Client: The target is arsenate reductase from a Saprospiraceae bacterium, possibly just one domain of it.

Target sequence: MSELTENPDQLNIYYLPGSETSKQLMALLEESRVPVHTIDLSKDRITPTQVEELLNGLAMQPEELVSKDSPEFKELFPDVDLDTADWLTMIVKHPEIIRRPIAKRGKKVKVIEVPTEILKFIELETY

Starting minibinder: MSKFERKVKNIEEGIKLFKELREAGVPKDVAKKLIKLYPKLGRNVKNKEVFKEGVKLVKNLIEKGYSKEEVEKTLKELEKLFKEELEKEKKENQ

Co-folded model of the target and the binder:
Amino acid sequence: MSELTENPDQLNIYYLPGSETSKQLMALLEESRVPVHTIDLSKDRITPTQVEELLNGLAMQPEELVSKDSPEFKELFPDVDLDTADWLTMIVKHPEIIRRPIAKRGKKVKVIEVPTEILKFIELETY
Amino acid sequence: MSKFERKVKNIEEGIKLFKELREAGVPKDVAKKLIKLYPKLGRNVKNKEVFKEGVKLVKNLIEKGYSKEEVEKTLKELEKLFKEELEKEKKENQ
């Protein structure tokens, strides 16, 4: 019996176009031969299940997943404080407010703060 | 309207009310306490209307120069009344 991880071949990248980190990350991924599926946070819908999977893999509460310093967040929620469940709801409604880029493969999830972190992420996901 | 869409609408209404209170000069911590009551009342239209009248009362108290502590005391009395109304509705709907 060969060993398997859930969804072992699909690398998913949640990103927002235009950020320097996203541009550098996508350039590194183009050089890789790992199949990549991208989710564009500015236009793609995400499901509550997808959000829960990100939260579980990151070990975060919804309020920790939002990018409070981002322009997208500040435009929608200036000086606003919501509870955990309401942040979850608003993340599903406005996915562009979350920390990004995020790499996901199976149950493994990481917020990519430095683009080269993706190289270590790819290396480890075979298990 | 779906359950998700109702949740979003209630949150957006709460954010709108929060901003209105802040524009009227309600301190942030008071406005936060007021808005936490709104989702608890969101299933009953009559209770939402009573809540909105309570918001008008609080805004009027601030305009007349009542202190933060006096406004918070008023909020606690309103919260008590709303909790009692919510409990009455639960018993009637059993």
């Amino acid at each position: 019996m060969s060993e398997l991880t859930e969804n072992p071949d699909q690398l998913n990248i949640y990103y927002l176009p235009g950020s320097e980190t996203s541009k550098q990350l996508m350039a590194l991924l183009e050089e890789s031969r790992v199949p990549v599926h991208t989710i564009d946070l500015s236009k793609d819908r995400i499901t509550p299940t997808q959000v829960e999977e990100l939260l579980n893999g990151l070990a975060m509460q919804p309020e920790e997943l939002v990018s409070k310093d981002s322009p997208e967040f500040k435009e929608l929620f200036p000086d606003v404080d919501l509870d955990t469940a309401d942040w979850l709801t608003m993340i599903v409604k406005h996915p562009e407010i979350i920390r990004r880029p995020i790499a996901k493969r199976g149950k493994k999830v990481k917020v990519i703060e430095v683009p080269t972190e993706i190289l270590k992420f790819i290396e480890l996901e075979t298990y | 309207m779906s359950k998700f869409e109702r949740k979003v609408k209630n949150i957006e209404e709460g954010i709108k009310l929060f901003k209105e209170l802040r524009e009227a000069g309600v301190p942030k911590d008071v406005a936060k306490k007021l808005i936490k009551l709104y989702p608890k009342l969101g299933r009953n239209v009559k209770n939402k209307e009573v809540f909105k009248e309570g918001v008008k009362l609080v805004k009027n108290l601030i305009e007349k120069g009542y202190s933060k502590e006096e406004v918070e005391k008023t909020l606690k009395e309103l919260e008590k009344l709303f909790k009692e109304e919510l409990e009455k509705e639960k018993k009637e709907n059993q």

Consultant: Every structure and binding effect we discuss is computed rather than measured.

Client: The first step combines I11E, F18N and K32D in the binder. What do the original residues touch?

Consultant: In helix 1, I11 sits against target L82, D86, T89 and M90, and F18 against D79 and V80. In helix 2, K32 forms a salt bridge with target D81. The variant is predicted to bind much more weakly, and no reliable complex emerges. Losing two hydrophobic side chains and putting an acid beside D81 could all contribute.

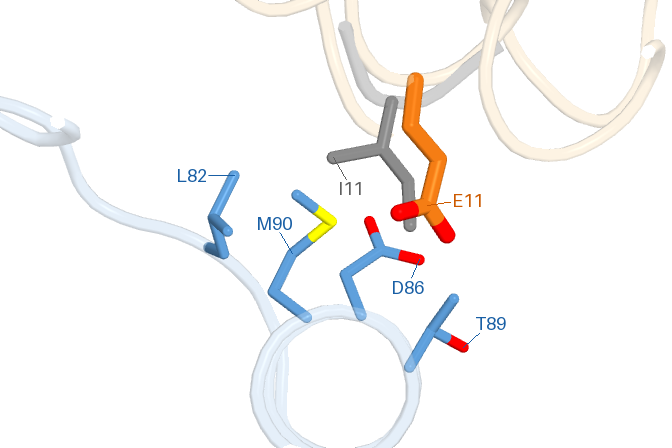
I11E overlaid on the template's pose near target L82, D86, T89 and M90, with the old side chain gray, the new one orange and target residues blue. Here and below, any dashes link polar atoms that lie close in one sampled model; the text goes by what most predictions agree on, which may be fewer bonds.

Client: What about I11L alone, at that same patch around target L82 and M90?

Consultant: Predicted binding is far weaker, with no trustworthy pose. Leucine is the same size as isoleucine but branches farther from the backbone, so shape may matter here.

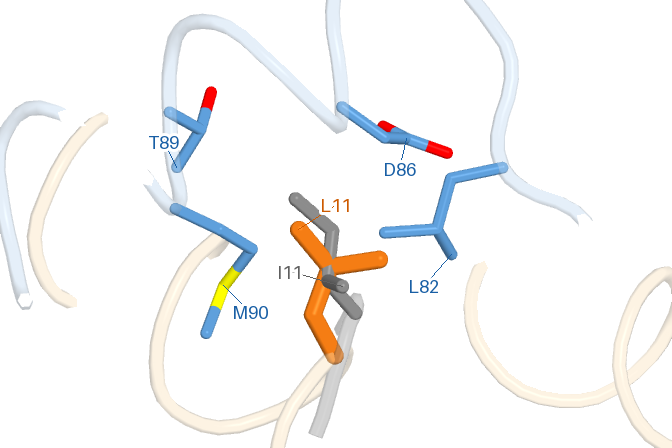
I11L beside target L82, D86, T89 and M90.

Client: And I11M, a flexible side chain in place of that isoleucine?

Consultant: It too is predicted to bind much more weakly, and its placement is uncertain. Methionine is hydrophobic but unbranched, which suggests that hydrophobicity alone does not satisfy this patch.

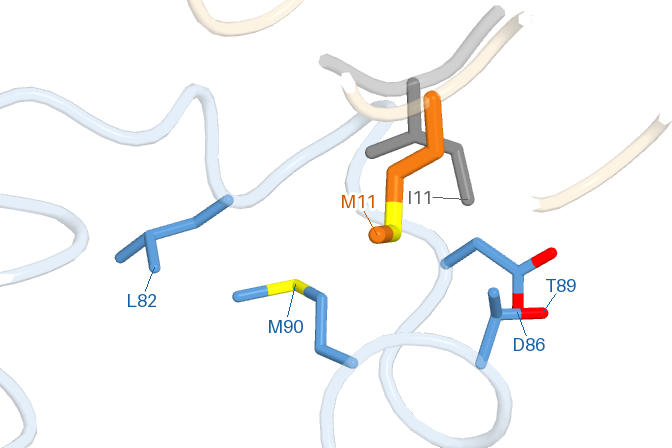
I11M with target L82, D86, T89 and M90.

Client: The next step combines F4D, I11A and R22V.

Consultant: All lie in helix 1. Besides the I11 contacts, F4 rests on target T89, V92 and K93, and R22 pairs with target D79. Much weaker binding is predicted, without a dependable structure. The mutations strip away nonpolar surface and a favorable charge, but their effects cannot be separated.

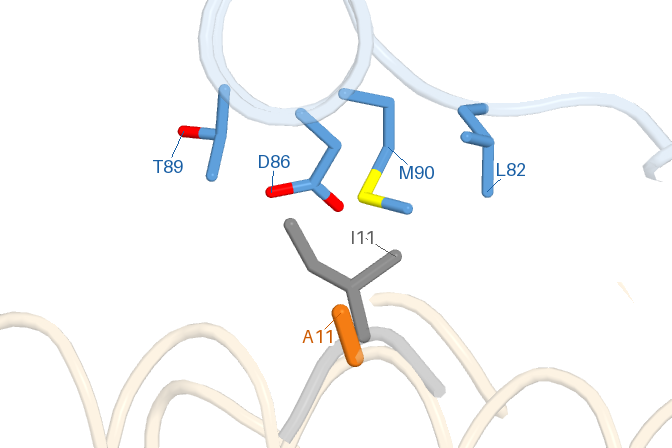
I11A superimposed on the template's pose, with target L82, D86, T89 and M90.

Client: How about K7S, V8E and K28N?

Consultant: Binder K7 grazes target T89, V8 leans on target K93, and K28, in helix 2, forms a salt bridge with target D79. This variant is expected to bind far more weakly and has no convincing pose. All three mutations make the binder more negative, which may suit this acid-rich site poorly.

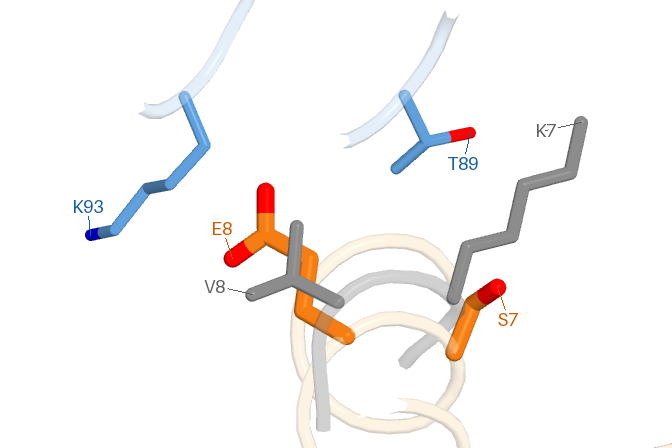
V8E and K7S laid onto the template's pose, near target T89 and K93.

Client: What does F4W do, where the phenylalanine meets target T89, V92 and K93?

Consultant: Predicted binding is about the same, so the template stays. Tryptophan covers the same three residues, and binder K7 now settles against target T89. There seems to be room for a larger ring, but little reward.

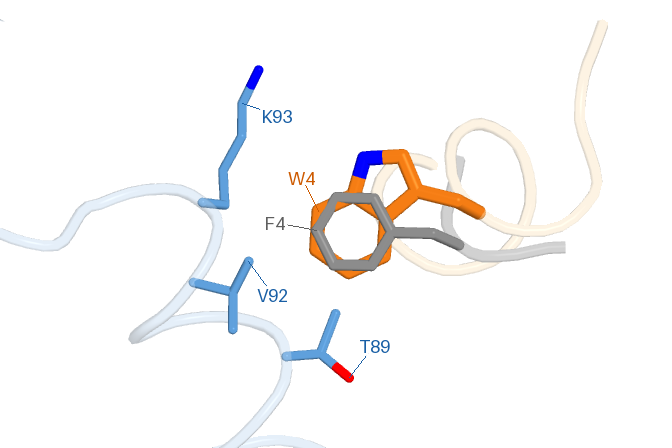
F4W next to target T89, V92 and K93.

Client: Suppose F4W comes with E12D and R22K?

Consultant: Binder E12, in helix 1, only brushes target M90, K93 and H94, while R22 has its salt bridge to target D79. The combination is predicted to bind much more weakly, with no reliable pose. Since F4W alone is tolerated, suspicion falls on the other two or on the combination. Both preserve charge, so reach or geometry may matter.

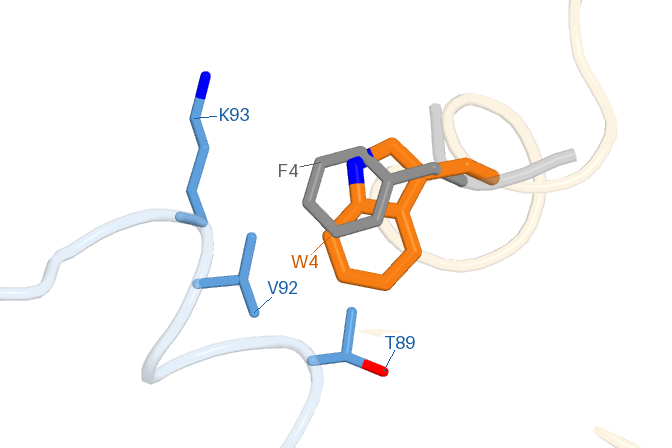
F4W overlaid on the template's pose, with target T89, V92 and K93.

Client: Next is F18H, at the ring that lies on target D79 and V80.

Consultant: It is predicted to bind about as tightly as the template and is not kept. Histidine retains both contacts and adds a hydrogen bond to the backbone of target D79. That bond may just offset the loss of a more hydrophobic ring.

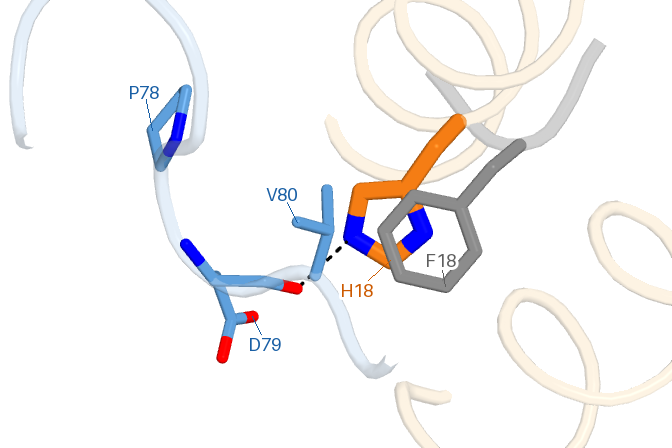
F18H alongside target P78, D79 and V80.

Client: What about P39V?

Consultant: Binder P39 sits in helix 2 and has no consistent contact with the target. The variant is predicted to bind more tightly and becomes the template. Valine makes light contact with target L82 and D86. That hardly explains the gain by itself; replacing proline may also steady the helix by restoring a backbone hydrogen bond donor.

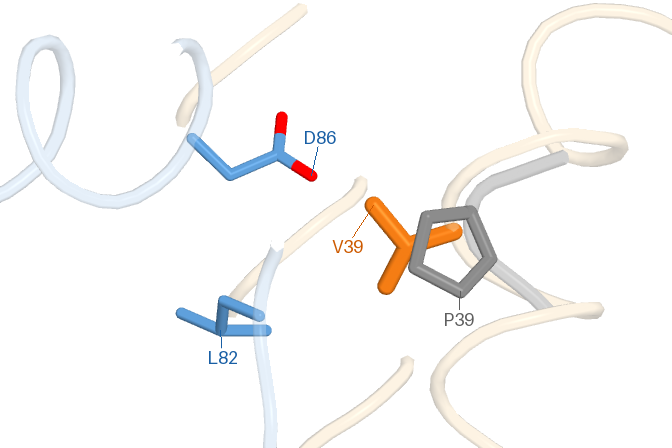
P39V near target L82 and D86, with the old binder laid onto the new pose.

Client: On that template, what does K19T do? The lysine, in helix 1, rests against target P78.

Consultant: Predicted binding hardly changes, and K19 stays. Threonine only skims P78. Binder I15 trades its contact with target V80 for one with P78, and binder K32 gains a salt bridge to target D79. These small rearrangements may cancel out.

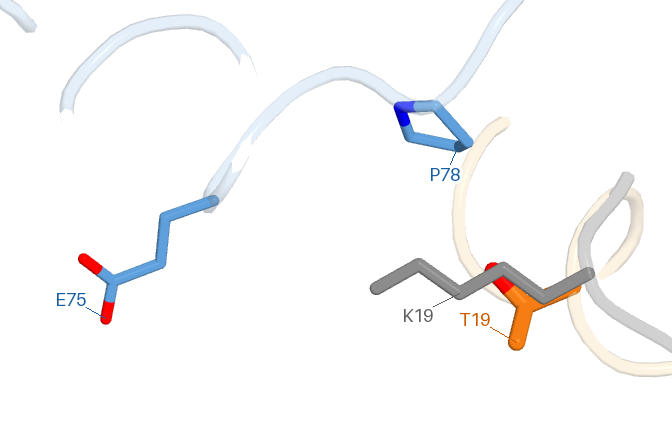
K19T with target E75 and P78.

Client: And I11L now that V39 is present, with the isoleucine still on target L82, D86, T89 and M90?

Consultant: It is predicted to bind more weakly than the template, though this time there is a pose to inspect. Leucine keeps target D86, T89 and M90 but loses L82, and binder K32 comes off target D79. Branching close to the backbone may be what lets position 11 meet L82.

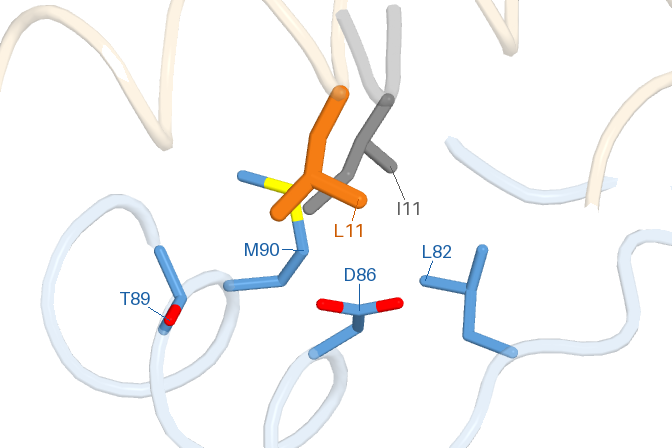
I11L in the V39 template, beside target L82, D86, T89 and M90.

Client: How does K32R fare? In this template the lysine lies against target D79.

Consultant: Tighter binding is predicted, so R32 joins V39 in the template. Arginine hydrogen-bonds to the backbone of target D79 and rests on D81. Its broad guanidinium group keeps the positive charge and offers more hydrogen bond donors, which probably suits this acidic loop.

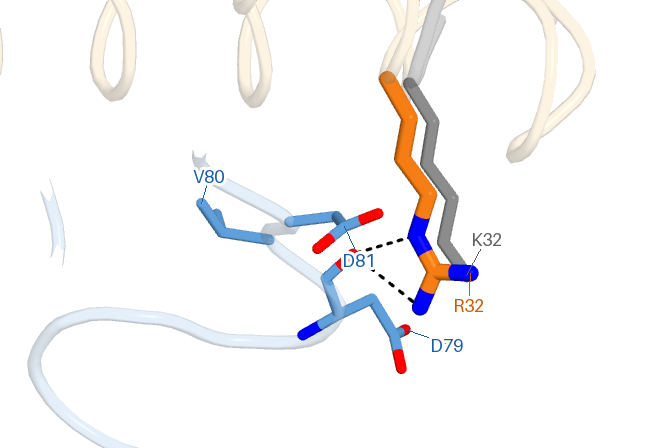
K32R beside target D79, V80 and D81.

Client: What about K19I, again at the contact with target P78?

Consultant: The prediction is essentially unchanged, and so is the template. Isoleucine lies against P78 as lysine does. With threonine also tolerated, this position seems not to need a charge.

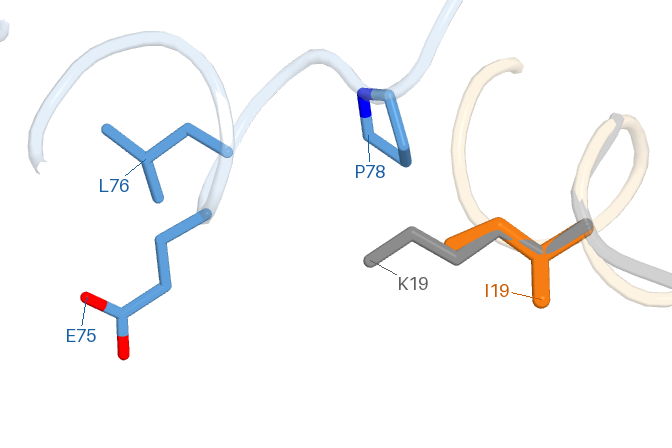
K19I near target E75, L76 and P78.

Client: Then E12A, where the glutamate only grazes target M90 and H94?

Consultant: This variant is predicted to bind far more weakly, and no credible complex forms in the model. Such faint contacts do not explain the drop. E12 may support the binder's own structure or help orient it.

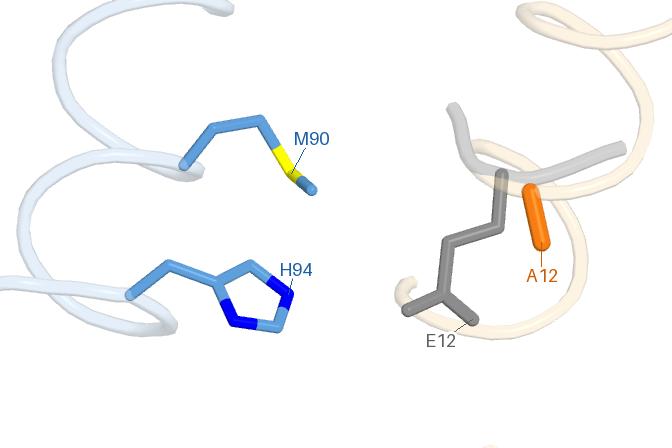
E12A superimposed on the template's pose, with target M90 and H94.

Client: And K7P, at the helix 1 lysine that brushes target T89?

Consultant: Predicted binding becomes much weaker, with no dependable pose. Proline probably distorts the stretch of helix that presents binder F4, V8 and I11 to the target.

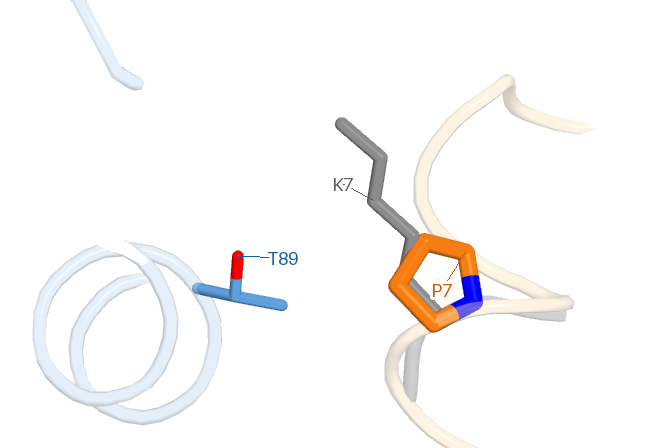
K7P next to target T89.

Client: What happens with I11S, in the patch formed by target L82, D86, T89 and M90?

Consultant: It is expected to bind much more weakly, and the pose is unreliable. Serine is small and polar, so it likely leaves the nonpolar surfaces of L82 and M90 poorly covered.

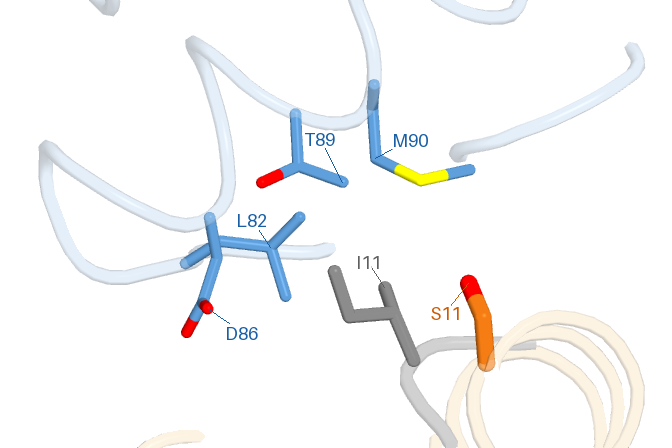
I11S overlaid on the template's pose, near target L82, D86, T89 and M90.

Client: Suppose I11S is joined by E12Y and K28D?

Consultant: Alongside the I11 patch, E12 lightly touches target M90 and H94, and K28 lies against target D79. Again, far weaker binding is predicted, with no convincing complex. An aspartate could repel D79, but I11S alone already causes a large loss, so we learn little about the other two.

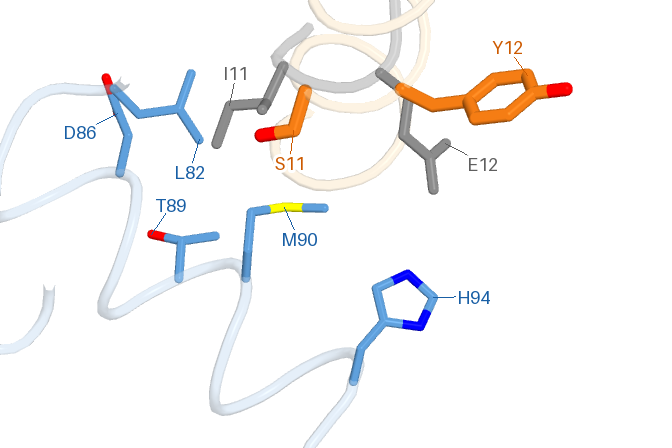
I11S and E12Y laid onto the template's pose, with target L82, D86, T89, M90 and H94.

Client: What about I11V, I15V and K40R together?

Consultant: I11 occupies its usual patch, I15 in helix 1 contacts target F77 and V80, and K40 in helix 2 has no lasting target contact. The variant is predicted to bind more tightly, and all three mutations enter the template. V11 keeps target L82, D86 and M90 but gives up T89, while V15 keeps both partners. R40 forms a salt bridge with target D83. Binder K36 also reaches D83, and V39 sits more firmly on L82 and D86. The valines preserve isoleucine's branching and, being smaller, may let helix 2 approach, but no mutation can be credited individually.

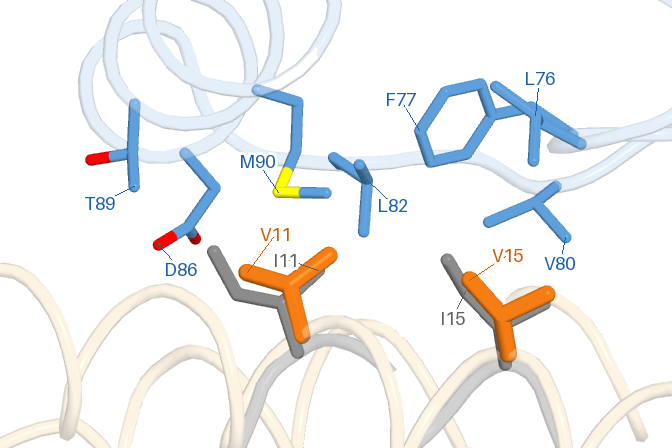
I11V and I15V among target L76, F77, V80, L82, D86, T89 and M90.

Client: Which design is best overall?

Consultant: That one, carrying I11V, I15V, K32R, P39V and K40R. It is predicted to bind much more tightly than the starting design, with a confidently modelled interface.

Its sequence is: MSKFERKVKNVEEGVKLFKELREAGVPKDVARKLIKLYVRLGRNVKNKEVFKEGVKLVKNLIEKGYSKEEVEKTLKELEKLFKEELEKEKKENQ

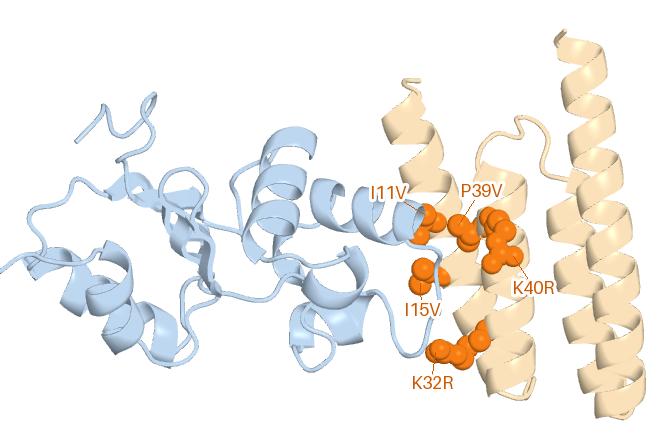
The whole final complex, with the target pale blue, the binder pale orange and side chains that differ from the start as orange spheres.

Client: So what does this target want from a binder?

Consultant: The predictions favor a nonpolar face on helix 1 and a positive face on helix 2. On helix 1, position 11 suits a hydrophobic side chain branched near the backbone, isoleucine or valine, against target L82 and M90. Either also serves at 15, against target F77 and V80. V8 meets target K93, aromatic rings fit at 4 and 18, and 19 is forgiving.

On helix 2, arginine is favored over lysine at 32, beside target D79 and D81, and valine over proline at 39. In the best model, binder K28 lies against target D79, while binder K36, R40 and R43 form salt bridges among target D81, D83 and D86.

The predictions argue against leucine, methionine or serine at 11, proline at 7, and alanine in place of E12, despite its faint contacts. Adding acids opposite the target's aspartates also looks unfavorable, though that evidence comes only from combined mutations.